Q: The target is a bacterial pyridoxamine 5'-phosphate oxidase family protein.

Target sequence: MNDDVDKILRENRYATVSTVDSEGKPWAAPVWYVYDDDMNIYWWSPSLSQHSKNIKQNANVYITIFDSKVKEGDGIGLYVRAVAREVNDSELDVAINSYNNSTEIFKLSRDNCTANAPTRLYVAVPSESWLNRGKDEGEFYIDFREEVR

Starting minibinder: NIDEIQLKFLINFVKAFIDAIKKSKDEDYDEIADQLEELVDKYSTSSDFKEFLKELIDILKEFDDVFDDNKKLKRAFEQLKAFALSFFN

Structure prediction before any mutation:
């Protein structure tokens, strides 16, 4: 994993997940995330929340992770195009353990993520990702996105 | 009934947080613990998830700064708040 990507993922707690509703309109929700070495992003959410219903209908999501409290011009953001879905049964124990490492008190079990539970774990599998960059070029400041893996 | 399932689930989450507050044995947290206990008791025989959720969020907003000096409880508080709000997102 790119060192700047890992730093951003390690130093933040919330990601904005942008989804598409049934009318093709954008929707955004903040989620408490965890991640793995392949940059898969996981979160736990109510399955009947709007962002969860949107994902079921259209799996294409866009994820933004950015610390808005840094000094102007010092912020590095991570931008991820991904396909999201519920974590399947074979992945669930690993995802639960990863999520539980991020929490102090609230530990999930399989009962929180299956069958009659009102919540599920979700995973976003990245297809494309970028870091925002900037540089001075003569009298102009140039904003651009650097593609990363 | 989905509202009853969500209510029971969220109440259990709140109870776990109340237990964590009490284990800290810090009197500075007594007021939020009492209000959360009263809320849980008020809805012990109810199925009104939306009203429970609204009242819970109001309590959490009232006490937003209470845990600033306790990193473990602050992290749990922020997670509870994020989880409660996620039902609206």
């Amino acid at each position: 994993m790119n060192d700047d990507v890992d730093k951003i993922l390690r130093e933040n707690r919330y990601a904005t997940v942008s989804t598409v509703d049934s009318e093709g309109k954008p929707w955004a929700a903040p989620v408490w995330y965890v991640y793995d070495d392949d940059m898969n992003i996981y979160w736990w959410s109510p399955s009947l929340s709007q962002h969860s219903k949107n994902i079921k209908q259209n799996a294409n999501v866009y994820i933004t992770i950015f610390d808005s409290k840094v000094k102007e011009g010092d912020g590095i953001g991570l931008y991820v195009r991904a396909v999201a879905r519920e974590v399947n049964d074979s992945e669930l124990d690993v995802a639960i353990n990863s999520y539980n490492n991020s929490t102090e008190i609230f530990k999930l079990s399989r009962d929180n993520c299956t069958a009659n539970a009102p919540t599920r774990l979700y995973v976003a599998v990245p297809s494309e990702s970028w870091l925002n960059r900037g540089k001075d070029e003569g009298e102009f400041y140039i904003d651009f996105r650097e593609e990363v893996r | 009934n989905i509202d009853e399932i969500q209510l029971k689930f969220l109440i259990n989450f709140v109870k776990a947080f109340i237990d964590a507050i009490k284990k800290s044995k810090d009197e500075d947290y007594d007021e939020i613990a009492d209000q959360l206990e009263e809320l849980v008791d008020k809805y012990s025989t109810s199925s009104d998830f939306k009203e429970f959720l609204k009242e819970l969020i109001d309590i959490l907003k009232e006490f937003d700064d209470v845990f600033d000096d306790n990193k473990k409880l602050k992290r749990a508080f922020e997670q509870l708040k994020a989880f409660a709000l996620s039902f609206f997102n």

A: Every structure and outcome here comes from computational prediction, not from measurement.

Q: What does the binder mutation L80V do?

A: Predicted binding is about the same, so the starting design remains the current lead. Valine, in helix 4, touches the target's Phe106 just as the larger leucine does.

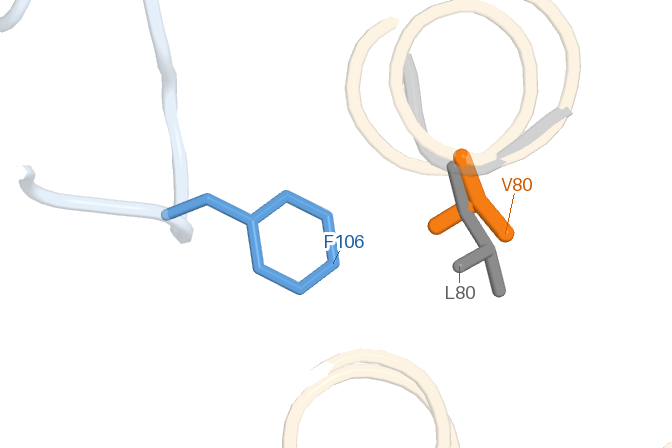
L80V beside target Phe106, with the old side chain gray, the new one orange and the target residue blue. Here and below, any dashes link polar atoms that lie close in one sampled model; the text follows the consensus of the predictions, so the two can differ.

Q: What about Q35E, in helix 2?

A: It makes no real difference to predicted binding. Neither side chain has a steady contact with the target. A salt bridge appears between binder Arg75 and target Glu104, without evident benefit.

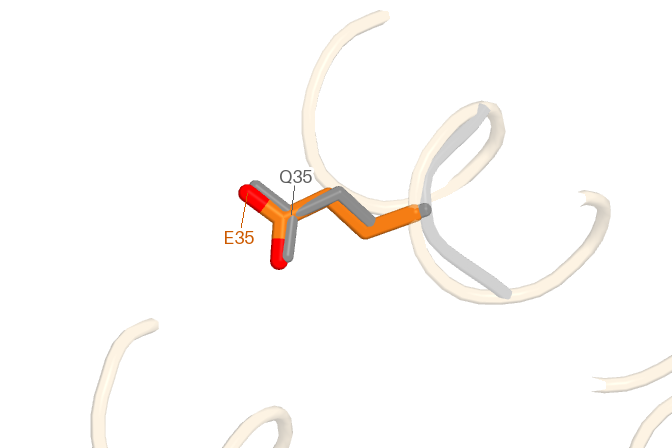
Q35E, with no target residue near enough to draw.

Q: And F13I, in helix 1?

A: This variant is predicted to bind about as well as the current lead. Isoleucine keeps phenylalanine's contacts with target Trp44 and Phe106, although binder Ala16 loses touch with Phe106. An aromatic ring seems optional here.

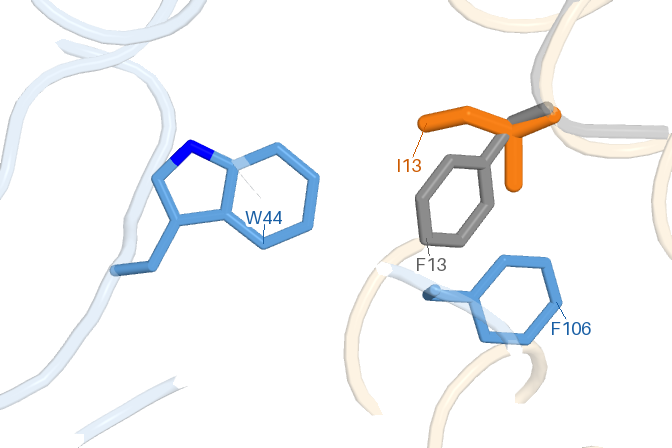
F13I with target Trp44 and Phe106.

Q: What if L80E puts a charge at position 80?

A: Predicted binding is essentially unchanged. Glutamate still lies against target Phe106. With leucine, valine and glutamate all tolerated, this contact probably contributes little.

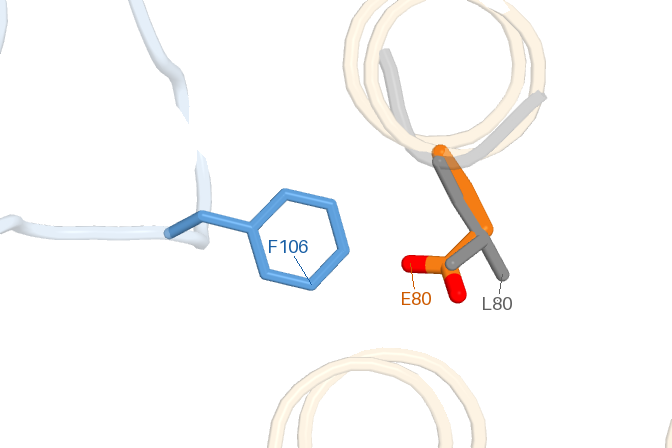
L80E next to target Phe106.

Q: How does R75N, in helix 4, fare?

A: It is predicted to bind better and becomes the current lead. Arginine touches target Trp32 and Glu104 and hydrogen-bonds to the Ser102 backbone, but its positive charge sits near the target's Arg13. Asparagine keeps the contacts and the bond, while adding contact with Thr103 and a hydrogen bond to the Glu104 backbone. Elsewhere, binder Glu78 gains a side-chain hydrogen bond to target Tyr14, and binder Leu80 leaves Phe106. A small neutral amide plausibly relieves the repulsion while fitting the target's backbone.

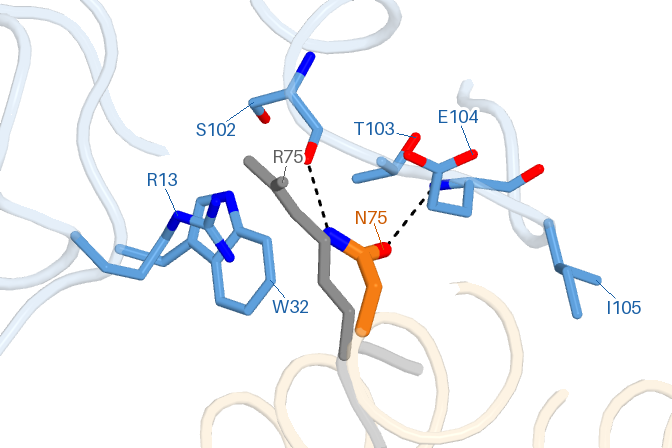
R75N among target Arg13, Trp32 and Ser102 through Ile105.

Q: With Asn75 in place, what does F13Q do?

A: The variant is predicted to bind worse. Glutamine still reaches target Phe106 but loses Trp44, and renewed contact between binder Leu80 and Phe106 does not compensate. Since isoleucine is tolerated, position 13 appears to need a hydrophobic side chain that reaches Trp44.

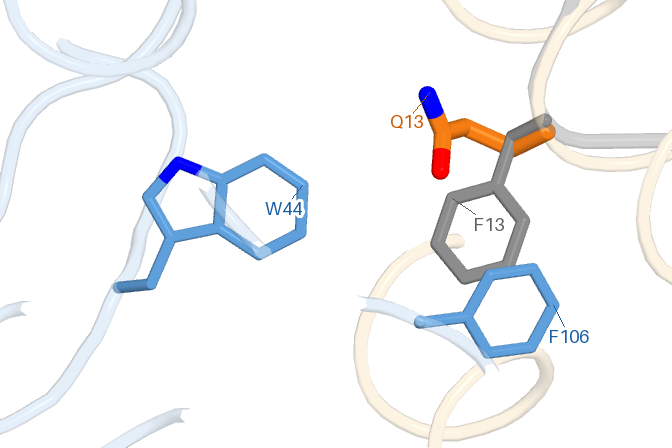
F13Q with target Trp44 and Phe106.

Q: What happens with A76G, in helix 4?

A: Predicted binding is better, so the current lead now carries R75N/A76G. Alanine rests against target Ile105, which glycine only grazes. The contacts do not explain the gain, though removing the methyl group may let the helix settle differently.

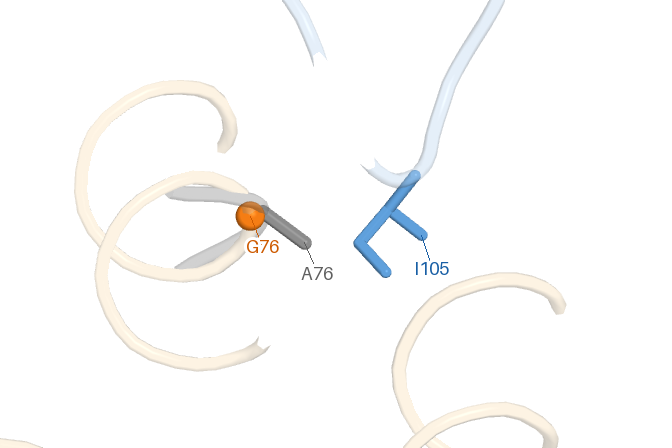
A76G beside target Ile105.

Q: And its neighbor, F77L?

A: That variant is predicted to bind far worse. Neither residue steadily touches the target, so the effect looks indirect. Binder Asn75 loses target Trp32 and its bond to Ser102. In helix 1, Phe9 trades target Phe106 for Thr119, and Phe17 meets target Ile105 and Phe106. Phe77 may help hold the binding helices in position.

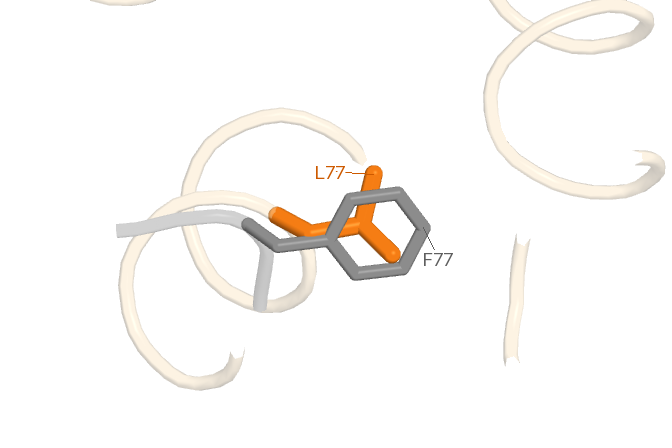
F77L, with no target residue close enough to show.

Q: What does I2Q do at the start of helix 1?

A: It leaves predicted binding about level. Glutamine touches target Leu48 as isoleucine does, suggesting that this spot does not require a hydrophobic residue.

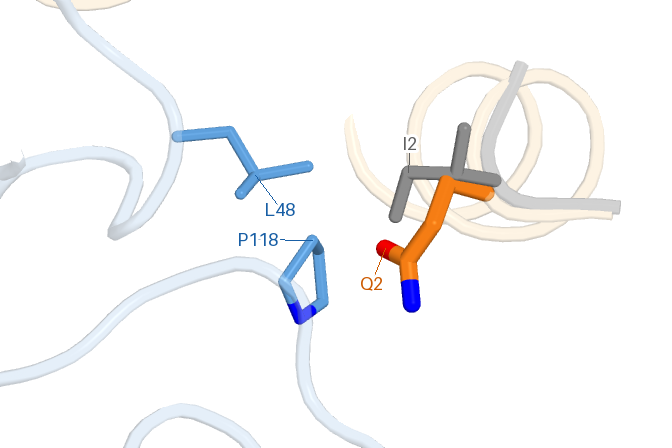
I2Q with target Leu48 and Pro118.

Q: How about reversing a charge in helix 4 with K72E?

A: Predicted binding hardly moves. Both side chains lie along target Glu104 and Ile105, although glutamate brings a like charge near Glu104. The contact may depend more on the side chain's carbon stem than on its charged tip.

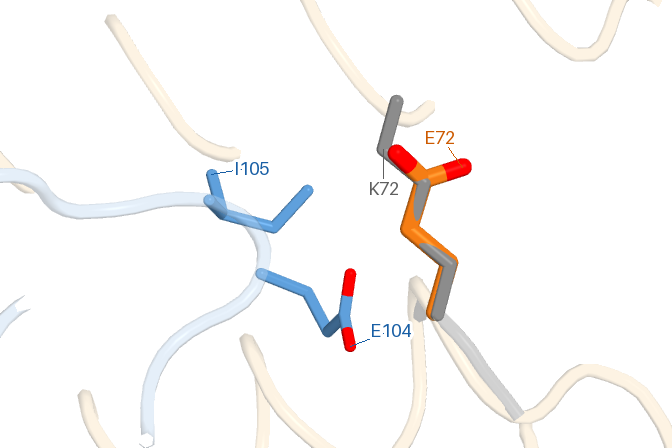
K72E with target Glu104 and Ile105.

Q: What comes of N75V?

A: It is predicted to bind worse than the current lead. Valine still touches target Trp32, Thr103 and Glu104, but its side chain cannot hydrogen-bond to the Ser102 and Glu104 backbones, a likely cost. Contacts also rearrange around target Phe106: binder Phe9 loses it, binder Gln79 loses a hydrogen bond to its backbone, and binder Ala16 and Phe17 now touch it, with Phe17 also reaching Ile105.

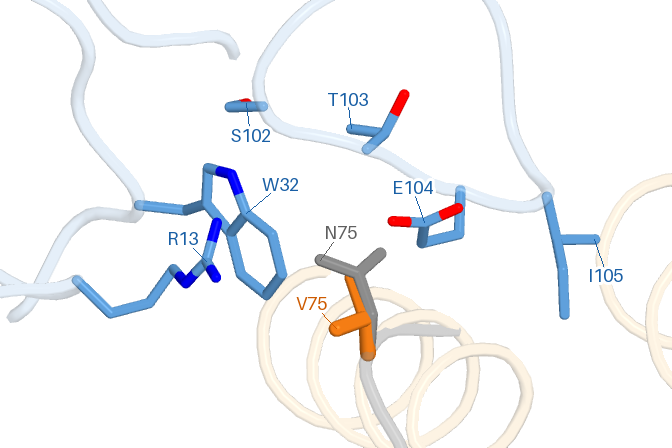
N75V among target Arg13, Trp32 and Ser102 through Ile105.

Q: And A82K, further along helix 4?

A: Worse binding is predicted. Alanine only brushes target Tyr14 and Trp32, whereas lysine presses against Tyr14 and Pro30. The rearrangement around Phe106 seen with N75V recurs, so the longer side chain may gain local contact at the expense of the wider fit.

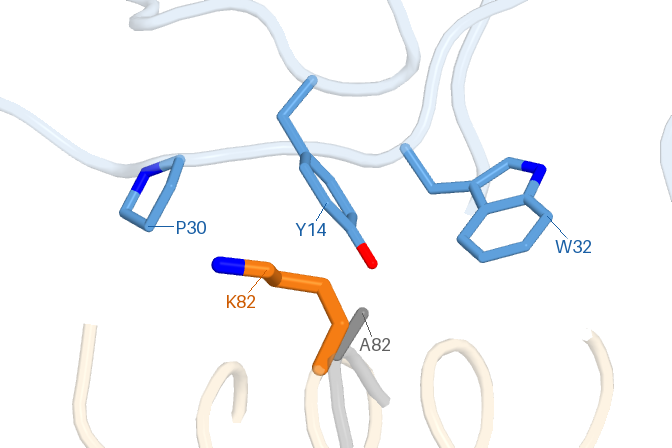
A82K with target Tyr14, Pro30 and Trp32.

Q: What does N75D do?

A: This variant is predicted to bind far worse. Aspartate loses asparagine's close contacts and backbone hydrogen bonds, and merely skims target Arg13 and Trp32. Binder Phe9 and Gln79 also lose their hold on target Phe106. Though similar in shape, aspartate lacks the amide's ability to donate hydrogen bonds, and target Glu104 may repel it.

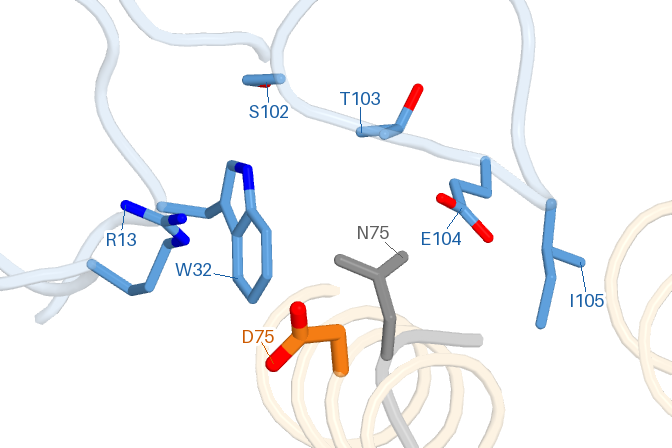
N75D among target Arg13, Trp32 and Ser102 through Ile105.

Q: What about Q6P, in helix 1?

A: Predicted binding gets worse. Glutamine's contact with target Pro118 disappears, while binder Ile2 loses target Leu48 and binder Phe9 loses target Phe106. Proline lacks the backbone hydrogen that helices use for bonding, so it may distort this stretch.

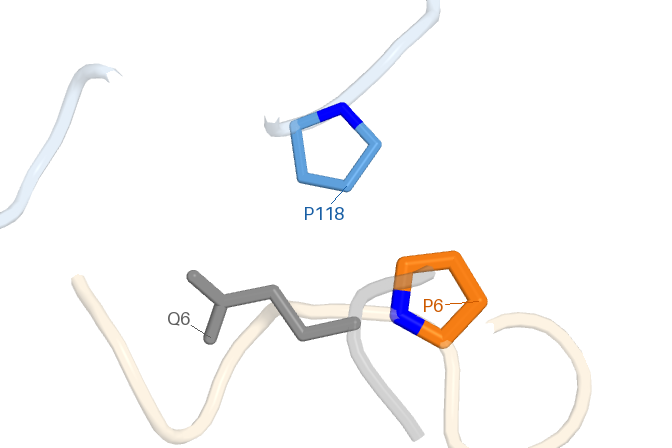
Q6P beside target Pro118.

Q: How does shortening a helix 4 side chain with Q79N turn out?

A: The variant is predicted to bind about equally well. Asparagine keeps the contact with target Trp32 and the hydrogen bond to Tyr99, but gives up Thr103 and the bond to the Phe106 backbone. Losing that bond is therefore unlikely, by itself, to explain other variants' declines.

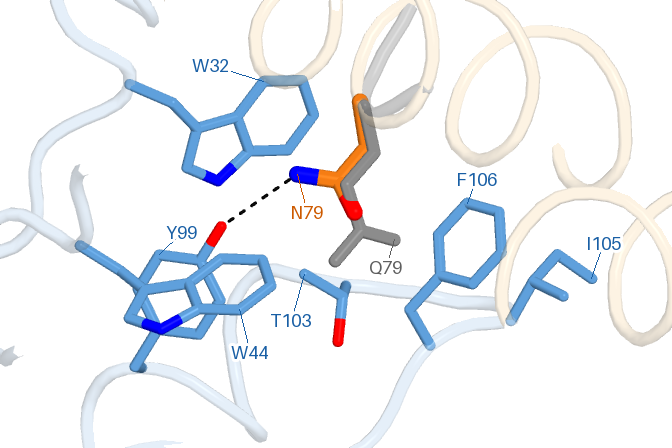
Q79N with target Trp32, Trp44, Tyr99, Thr103, Ile105 and Phe106.

Q: And E78A, next door?

A: It is predicted to bind worse. The binder's backbone still hydrogen-bonds to target Tyr14, but glutamate's side-chain bond is gone, and the same rearrangement around target Phe106 appears as with N75V. The carboxylate probably helps anchor helix 4.

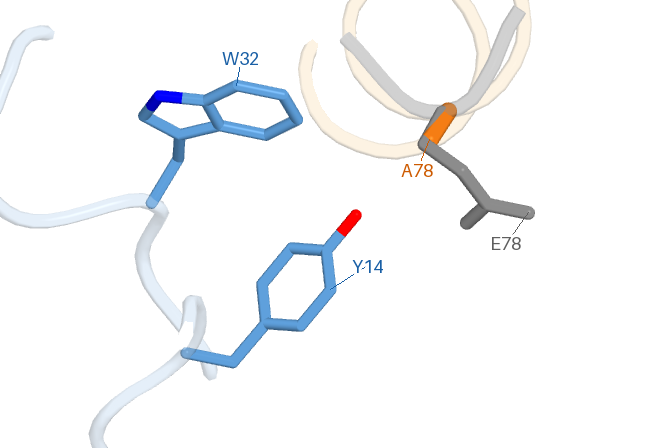
E78A with target Tyr14 and Trp32.

Q: What does E78K do there?

A: Lysine also makes predicted binding worse. It only grazes target Tyr14 and Trp32, with neither the side-chain nor the backbone bond to Tyr14, and the Phe106 contacts shift again. Together with alanine, this suggests that position 78 benefits from a hydrogen-bond acceptor.

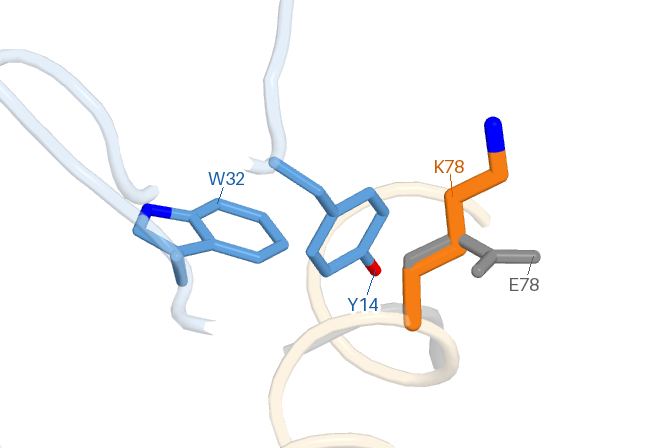
E78K with target Tyr14 and Trp32.

Q: What about F88T, at the end of helix 4?

A: Little changes in predicted binding. Phenylalanine has only a glancing contact with target Trp27, and threonine has no steady partner. Binder Ala82 gains contact with target Trp32, and the backbone of binder Ser86 bonds to target Ser49, with no net advantage.

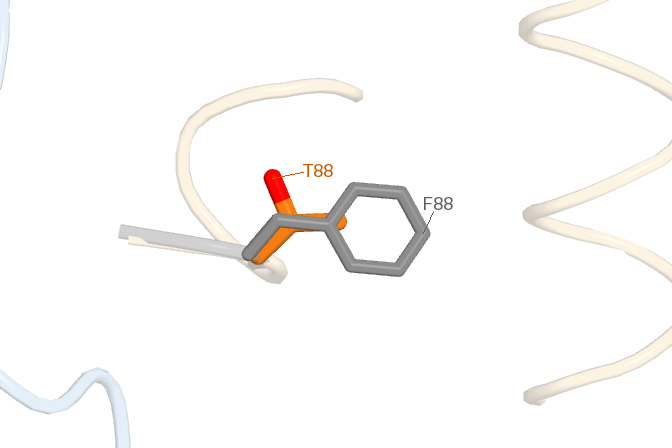
F88T, with no target residue near enough to draw.

Q: And N75H?

A: Far worse binding is predicted. Histidine keeps target Trp32, Thr103, Glu104 and the Ser102 bond, but loses the Glu104 backbone bond and comes up against Arg13. The Phe106 contacts rearrange here too. Valine makes neither bond yet suffers less, so the ring's bulk or shape probably adds to the penalty.

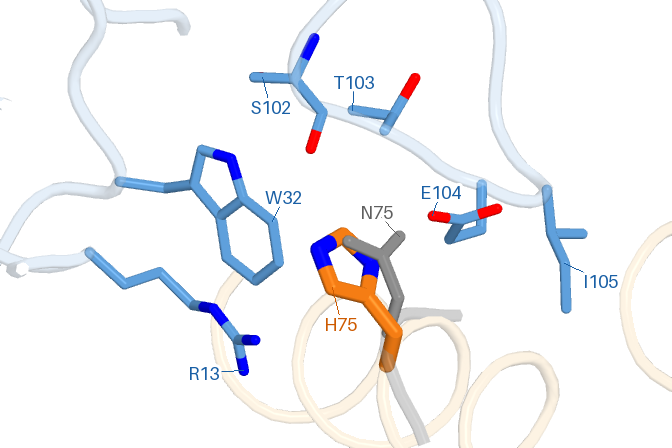
N75H among target Arg13, Trp32 and Ser102 through Ile105.

Q: Which design comes out best overall?

A: R75N/A76G, which is predicted to bind far better than the starting design and has a confidently modelled interface. No other mutation is carried forward.

Its sequence: NIDEIQLKFLINFVKAFIDAIKKSKDEDYDEIADQLEELVDKYSTSSDFKEFLKELIDILKEFDDVFDDNKKLKNGFEQLKAFALSFFN

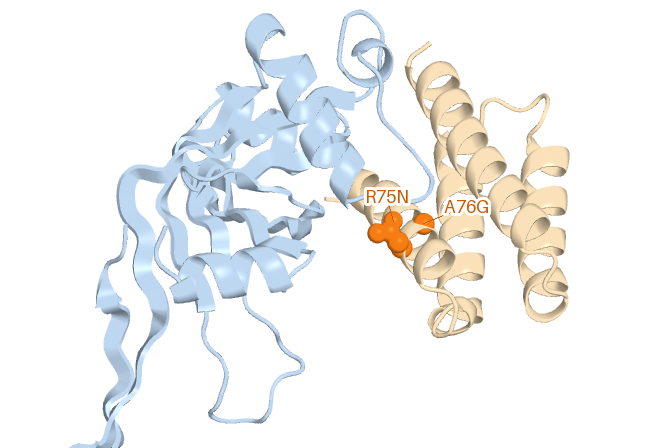
The whole complex, with the target pale blue, the binder pale orange and the R75N/A76G positions as orange spheres.

Q: What does this target want from a binder?

A: The predictions favor a mostly hydrophobic helix 1 alongside precise polar contacts from helix 4. On helix 1, Phe9 and Phe13 cover target Trp44 and Phe106, and position 13 accepts isoleucine but suffers with glutamine. On helix 4, they favor asparagine at 75 for the target's Ser102 and Glu104 backbones, glycine at 76, glutamate at 78 for target Tyr14, an amide at 79 for target Tyr99, and small alanine over lysine at 82. Binder Phe83, Ser86 and Phe87 meet target Pro46, and the backbone of binder Asn89 bonds to target Trp27 and His51, but like Phe9 these positions are untested.

The predictions argue against arginine, valine, aspartate or histidine at 75, alanine or lysine at 78, proline at 6, and leucine at 77, even though that position has no steady target contact. Binder positions 2, 35, 72, 80 and 88 tolerate the mutations tried.